Antibody Fv mutations against a nucleoid-associated protein

The target is a nucleoid-associated protein from Bacillota: MHNLASLLMQMEQIESEVNTRLSSLQDRIVQGNSNDGLVNVSGDIWFNIKDITIDREKLAAKPFDLATLETLIAEAVNDAIKKARDLLRTEIGGVFGGKIPPEFAGFFGRSGANSE

The starting Fv, numbered sequentially along each chain: VH: DVQLQESGPSLVKPSQTLSLTCSVTGDSNRYSRWSWIRKFPGNRLEYMGYVDHRGRTSYNPSLKSRISITRDTSKNQYYLDLNSVTTEDTATYYCANYLLSYWGQGTLVTVSA VL: DIVLTQSPATLSVTPGNSVSLSCRASQSISKNLHWYQQKSHESPRLLIKFATTLHSGIPSRFSGSGSGTDFTLSINSVETEDFGMYFCQQNYFTPYTFGGGTKLEIK

Predicted starting complex, target first:
């Protein structure tokens, strides 16, 4: 019976620590990038896109087809989302001793040893 | 060619506000983001924060209650205000662009009574 | 905050030899790791961006490798002009941070 009470206290402690870590990250910015940094995307841990910046020196240095630029923008946005997921996995994984429970793996975009 | 130059006082008394200006020449990209970085005695670098083209900022949390970065697009100038300074704020202050590929020459600011 | 740990703190080398400098991140930062050189009385100079991309105007004897947490700056056949401080910097997640630096000095 005290083992049940101990378990419930541990669950409350884990929830509190997760909420504290998430609160500490809410104003932080993640940087997603296209290959070589032509397109850069700023986002947060809630997957909001804050800004998209294009390296105008690289763009001006070479004629650039619009379809290629659109692809690089999508790449940079997806990169920002992936990095936000990876960051959350790292921060939340610390609460669980570095292991994410299987039921959360899809949410964090878990890249496993068996990704093929 | 893009050039940046820091200007402001080289000596500031404790508890006062350190105010620096970054003047940018040769940059036609109005969407650029501009950063402030400082180097302490002993070669430790600290990223202080940036301001983007819309005036939005991101500050190092260790400074967030004391730091303000602003811009004047008509003058192509960017400003650093650091309030309530102590001798631990003695450093060489640099402005730089977003990717830190263009740096100013740096200005040494000493905080001393 | 993401801590970047550079090693060694000081590296003594005879010109003409090759060296490798290490930067380790406290968590994965993907390829958002950049390398700078700073000589005495000069501003930092960007060498490598996004872990592996040589910045324009930088000699090809400089190269970068790594992703995630472990990064290396390599200098093939060190020249006398290469002596100075080397810093890594991350822009993966704010606040952006620098490593403590490696001093490259003549042996």

All structures and binding changes here are computed predictions, not laboratory measurements.

1. Q: Heavy Tyr98 hydrogen-bonds to target Gln31, light Phe50 rests against target Asn33 and Gly37, and light Tyr92 meets target Gln31 and Lys83. With heavy Y98Q and light F50L/Y92I, does the binder become less sticky? A: Yes, it is predicted to be far less sticky, with no reliable pose. Removing three aromatic rings may cost too much packing.

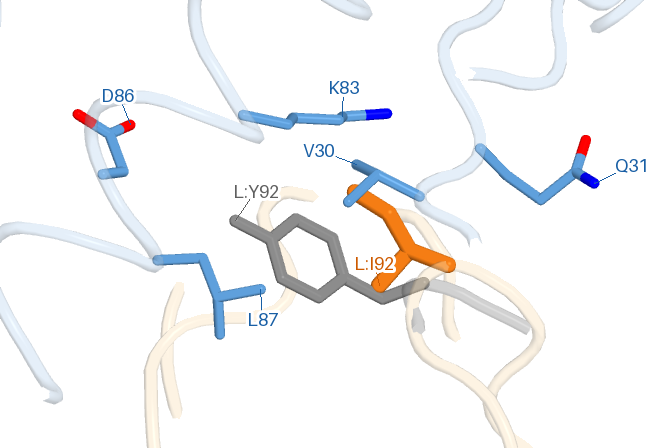
Light Y92I overlaid on the earlier pose near target Gln31 and Lys83, with the old side chain gray, the new orange and target residues blue. Here and below, any dashes link polar atoms that lie close in one sampled model; a bond that most other predictions lack is treated as absent in the text.

2. Q: Heavy Arg33 hydrogen-bonds to target Ser42, heavy Arg56 to the backbone of target Lys50, and light Asn91 grazes target Gln31. Is heavy R33Y/R56E with light N91H a gain or a loss for binding? A: Seemingly a large loss, as computed. The placement is uncertain, but losing two positive charges may be unhelpful near target Asp51.

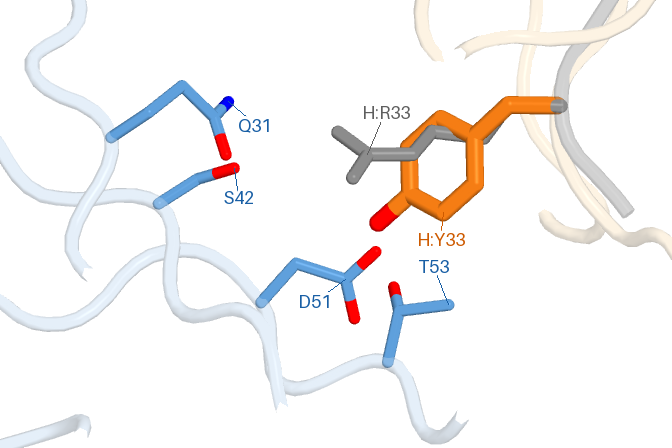
Heavy R33Y overlaid on the earlier pose near target Ser42 and Asp51.

3. Q: Heavy Asn29 lies against target Arg56, and light Ser30 skims target Lys83. Does heavy N29S with light S30R hold on as well as before? A: No, it is modelled as holding far less well, without a dependable pose. The new arginine might repel target Lys83, though either mutation could be responsible.

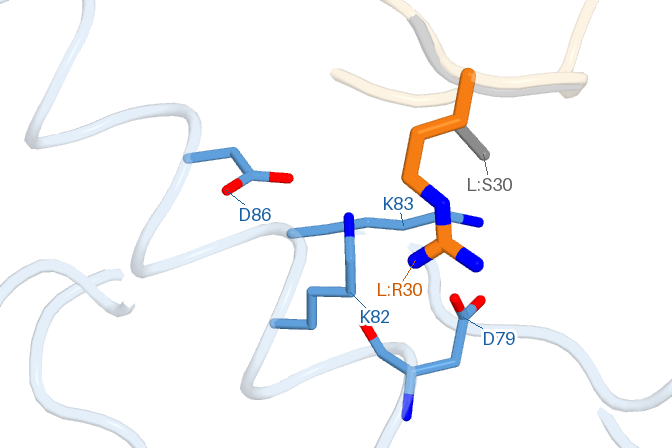
Light S30R overlaid on the earlier pose near target Lys82 and Lys83.

4. Q: Light Thr94 hydrogen-bonds to target Arg28 and Ile29, and light Pro95 leans on that arginine. What does light T94I/P95S do to complex formation? A: It is predicted to be strongly disfavoured, and no clear pose emerges. Isoleucine lacks the hydroxyl that bonds to the target backbone, and serine may loosen the loop.

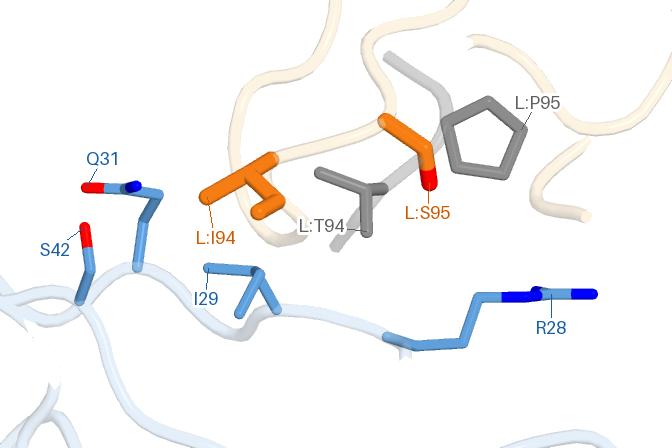
Light T94I/P95S overlaid on the earlier pose near target Arg28 and Ile29.

5. Q: Light Asn32, in CDR-L1, hydrogen-bonds to target Asn33 and Lys83. Would light N32R make the binder better? A: Probably not; the prediction is far worse and its geometry unreliable. Arginine is likely too long to preserve those bonds, and would bring positive charge beside the lysine.

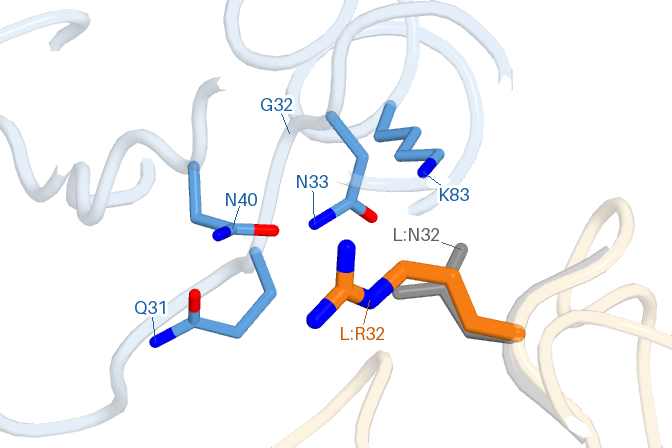
Light N32R overlaid on the earlier pose near target Asn33 and Lys83.

6. Q: Light Asn91 brushes target Gln31, while light Thr94 bonds to target Arg28 and Ile29. With light N91E/T94D, does the binder become less sticky? A: Yes, much less in the model, which cannot settle on a pose. Aspartate might seem to suit the target arginine, but it cannot donate threonine's side-chain hydrogen bond, which may contribute.

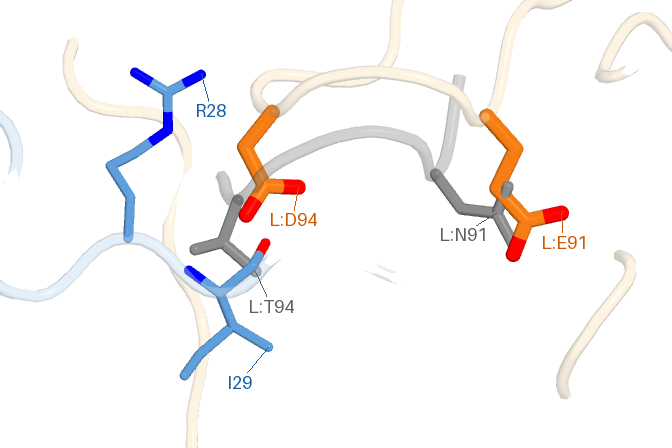
Light N91E/T94D with target Arg28 and Ile29.

7. Q: Heavy Tyr31 just reaches target Arg56, and light Phe50 covers target Asn33 and Gly37. Is heavy Y31F with light F50Y a gain or a loss? A: A large predicted loss, with no trustworthy placement. The contacts do not explain why removing one hydroxyl and adding another costs so much.

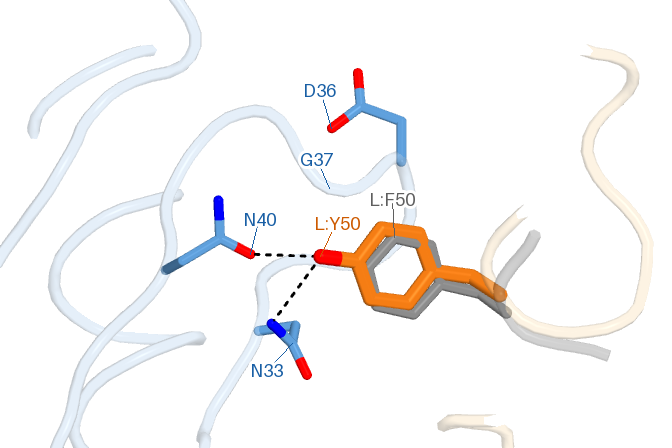
Light F50Y with target Asn33, Asp36 and Gly37.

8. Q: Light Phe93, in CDR-L3, nestles against target Leu25, Arg28, Ile29, Val30 and Leu87. Does light F93L hold on as well as before? A: Yes, and it is predicted to hold better, replacing the starting design as the incumbent. Leucine retains target Arg28, Val30 and Leu87. Heavy Tyr98 gains target Thr53 and light Asn32 bonds to the backbone of target Gln31, while light Pro95 leaves target Arg28. A smaller hydrophobic side chain may let the loop seat more comfortably.

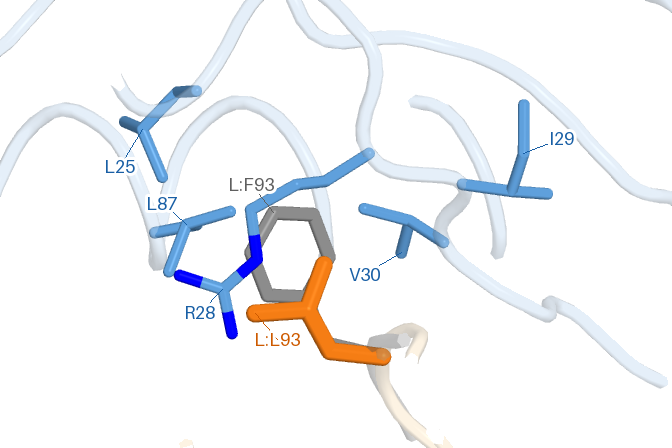
Light F93L with target Arg28, Val30 and Leu87.

9. Q: Heavy Arg56 bonds to target Lys50, light Tyr92 to target Gln31 and Lys83, and light Tyr96 to target Gln31. How does heavy R56E with light Y92A/Y96W affect complex formation? A: It is predicted to be strongly disfavoured, leaving the new contacts unknown. Charge reversal, lost packing and tryptophan's bulk are all plausible causes.

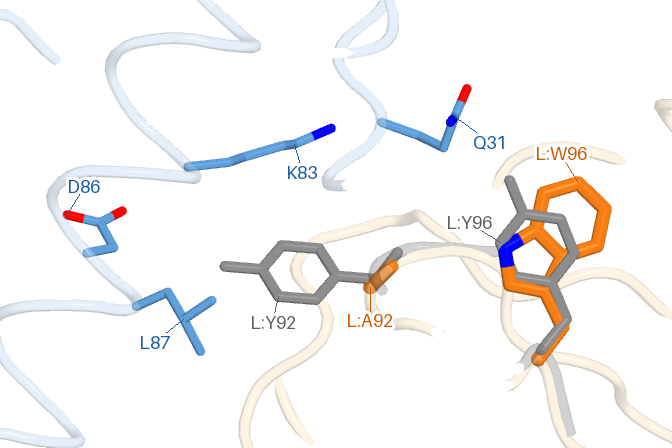
Light Y92A/Y96W overlaid on the earlier pose near target Gln31 and Lys83.

10. Q: Heavy Ser58 has no lasting target contact, while light Tyr92 and Tyr96 both engage target Gln31, the former also target Lys83. Would heavy S58V with light Y92M/Y96F make the binder better? A: Probably, yes; the prediction improves, and this becomes the incumbent. Heavy Val58 now meets target Ile29. Light Met92 keeps the backbone bond with target Gln31 and the packing against target Lys83, and light Phe96 touches target Gln31 without a hydrogen bond. Elsewhere, heavy Tyr31 settles against target Arg56 and heavy Arg33 bonds to target Thr53, while heavy Tyr98 loses target Asn40 and Thr53. Added nonpolar contact may outweigh the lost bonds, but no mutation can be credited alone.

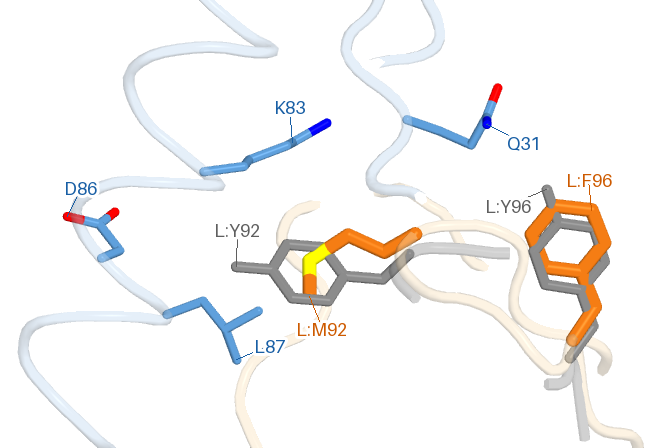
Light Y92M/Y96F with target Gln31 and Lys83.

11. Q: Light Ser30 grazes target Lys83, and light Asn32 bridges target Asn33 and Lys83. With light S30R/N32Y, does the binder become less sticky? A: Yes, it is expected to be far less sticky. The pose is doubtful, but two larger side chains may crowd this polar spot.

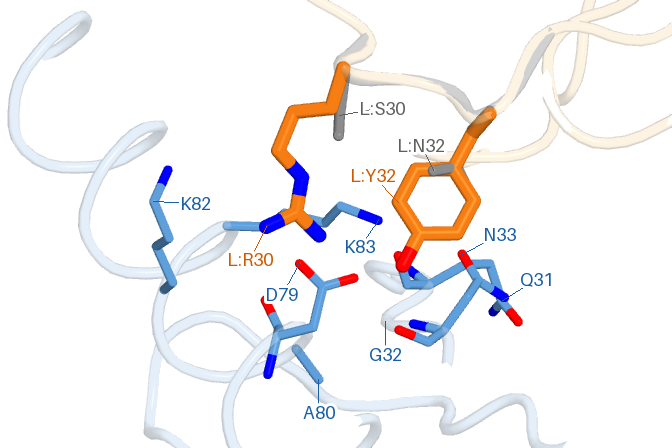
Light S30R/N32Y overlaid on the earlier pose near target Asn33 and Lys83.

12. Q: In CDR-H3, heavy Leu99 skims target Asn40 and heavy Tyr102 hydrogen-bonds to target Glu57. Is heavy L99T/Y102R a gain or a loss? A: Seemingly neither; the prediction is a wash, and the incumbent stays. Neither new residue keeps steady contact, and heavy Asn29 replaces heavy Tyr31 in contacting target Arg56. The mutated positions appear peripheral.

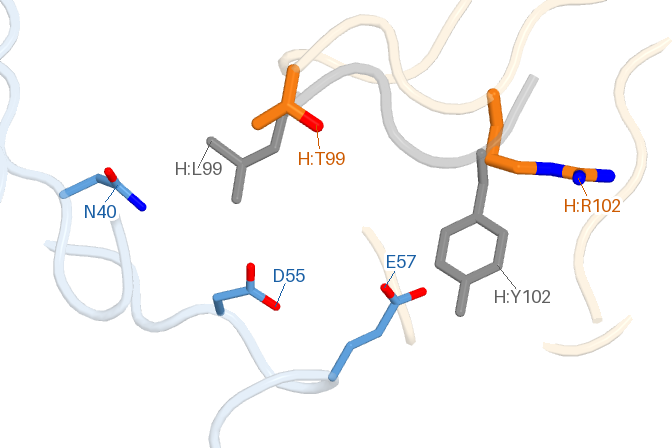
Heavy L99T/Y102R with target Asn40, Asp55 and Glu57.

13. Q: Light Asn32 bonds to target Asn33 and Lys83, and light Thr94 to target Arg28 and Ile29. Does light N32Y/T94S hold on as well as before? A: No, its modelled hold is far weaker and its placement unclear. Serine keeps a hydroxyl, so suspicion falls on the tyrosine shared with round 11, though neither round isolates it.

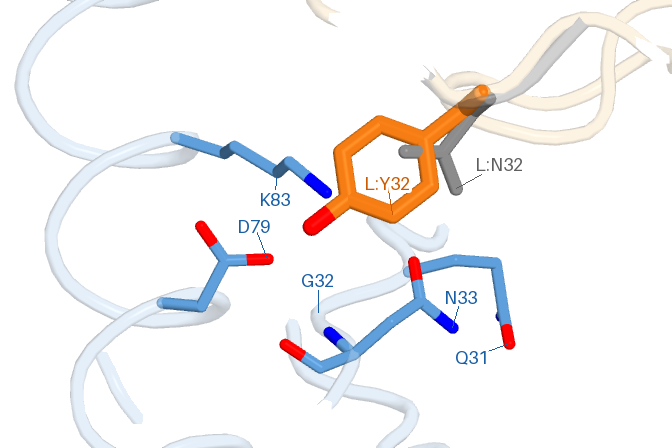
Light N32Y overlaid on the earlier pose near target Asn33 and Lys83.

14. Q: Light Leu93 sits against target Arg28, Val30 and Leu87. What does light L93E do to complex formation? A: It is predicted to be strongly disfavoured, with no convincing pose. Burying a carboxylate against valine and leucine probably costs more than the nearby arginine can repay.

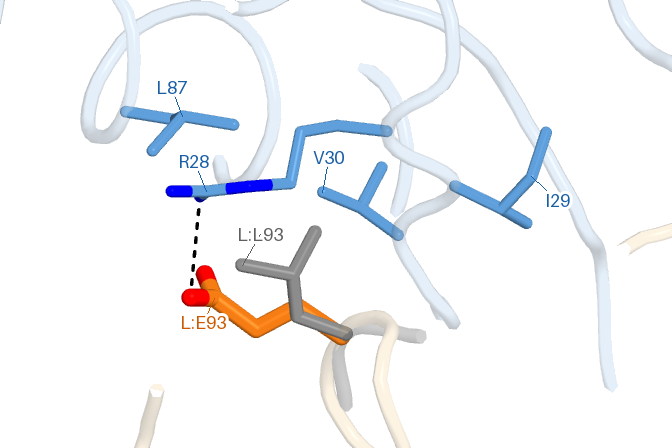
Light L93E with target Arg28, Val30 and Leu87.

15. Q: In CDR-H1, heavy Tyr31 rests on target Arg56, while heavy Arg33 hydrogen-bonds to target Ser42 and Thr53 and forms a salt bridge with target Asp51. Would heavy Y31Q/R33S make the binder better? A: Probably, yes; it is predicted to improve on the incumbent and replaces it. Heavy Gln31 makes no lasting contact, and heavy Ser33 only brushes target Asp51. The contacts do not explain the gain, although smaller side chains might ease the fit elsewhere.

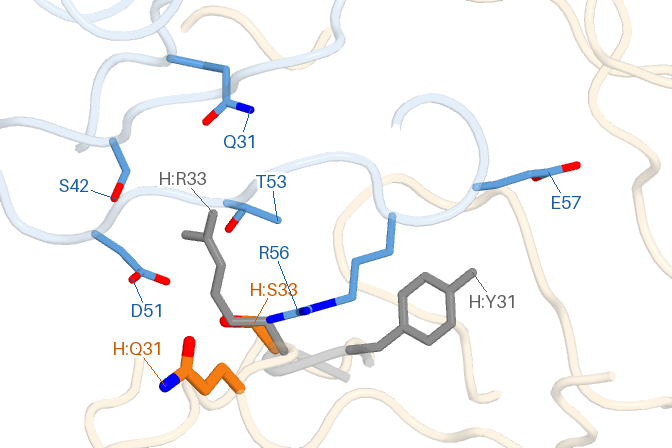
Heavy Y31Q/R33S with target Ser42, Asp51, Thr53 and Arg56.

The best design carries heavy Y31Q/R33S/S58V and light Y92M/F93L/Y96F. It is predicted to be far better than the start, with moderate confidence in its interface.

Its sequence: VH: DVQLQESGPSLVKPSQTLSLTCSVTGDSNRQSSWSWIRKFPGNRLEYMGYVDHRGRTVYNPSLKSRISITRDTSKNQYYLDLNSVTTEDTATYYCANYLLSYWGQGTLVTVSA VL: DIVLTQSPATLSVTPGNSVSLSCRASQSISKNLHWYQQKSHESPRLLIKFATTLHSGIPSRFSGSGSGTDFTLSINSVETEDFGMYFCQQNMLTPFTFGGGTKLEIK

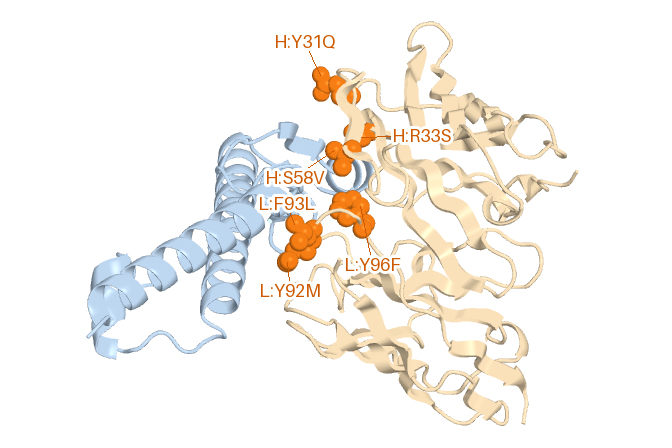
The final complex, with the target pale blue, the binder pale orange and side chains that differ from the start as orange spheres.

The predictions favour a binder whose CDR-L3 pairs backbone to backbone with target Ile29 and Gln31, through light Thr94 and Met92. Between them, light 93 suits a medium-sized hydrophobic side chain: leucine beats phenylalanine, and glutamate fares far worse. Light 32 suits a short, polar asparagine bridging target Asn33 and Lys83.

Light Thr94 also looks worth keeping, as do heavy Tyr98 on target Gln31, light Phe50 on target Asn33 and Gly37, and heavy Arg56 on the backbone of target Lys50, although each is changed only alongside other mutations. With the same caveat, the predictions favour nonpolar residues at heavy 58 and light 96 and a small one at heavy 33. They argue against bulk at light 32, negative charge at light 93, and assuming that every modelled salt bridge must be preserved.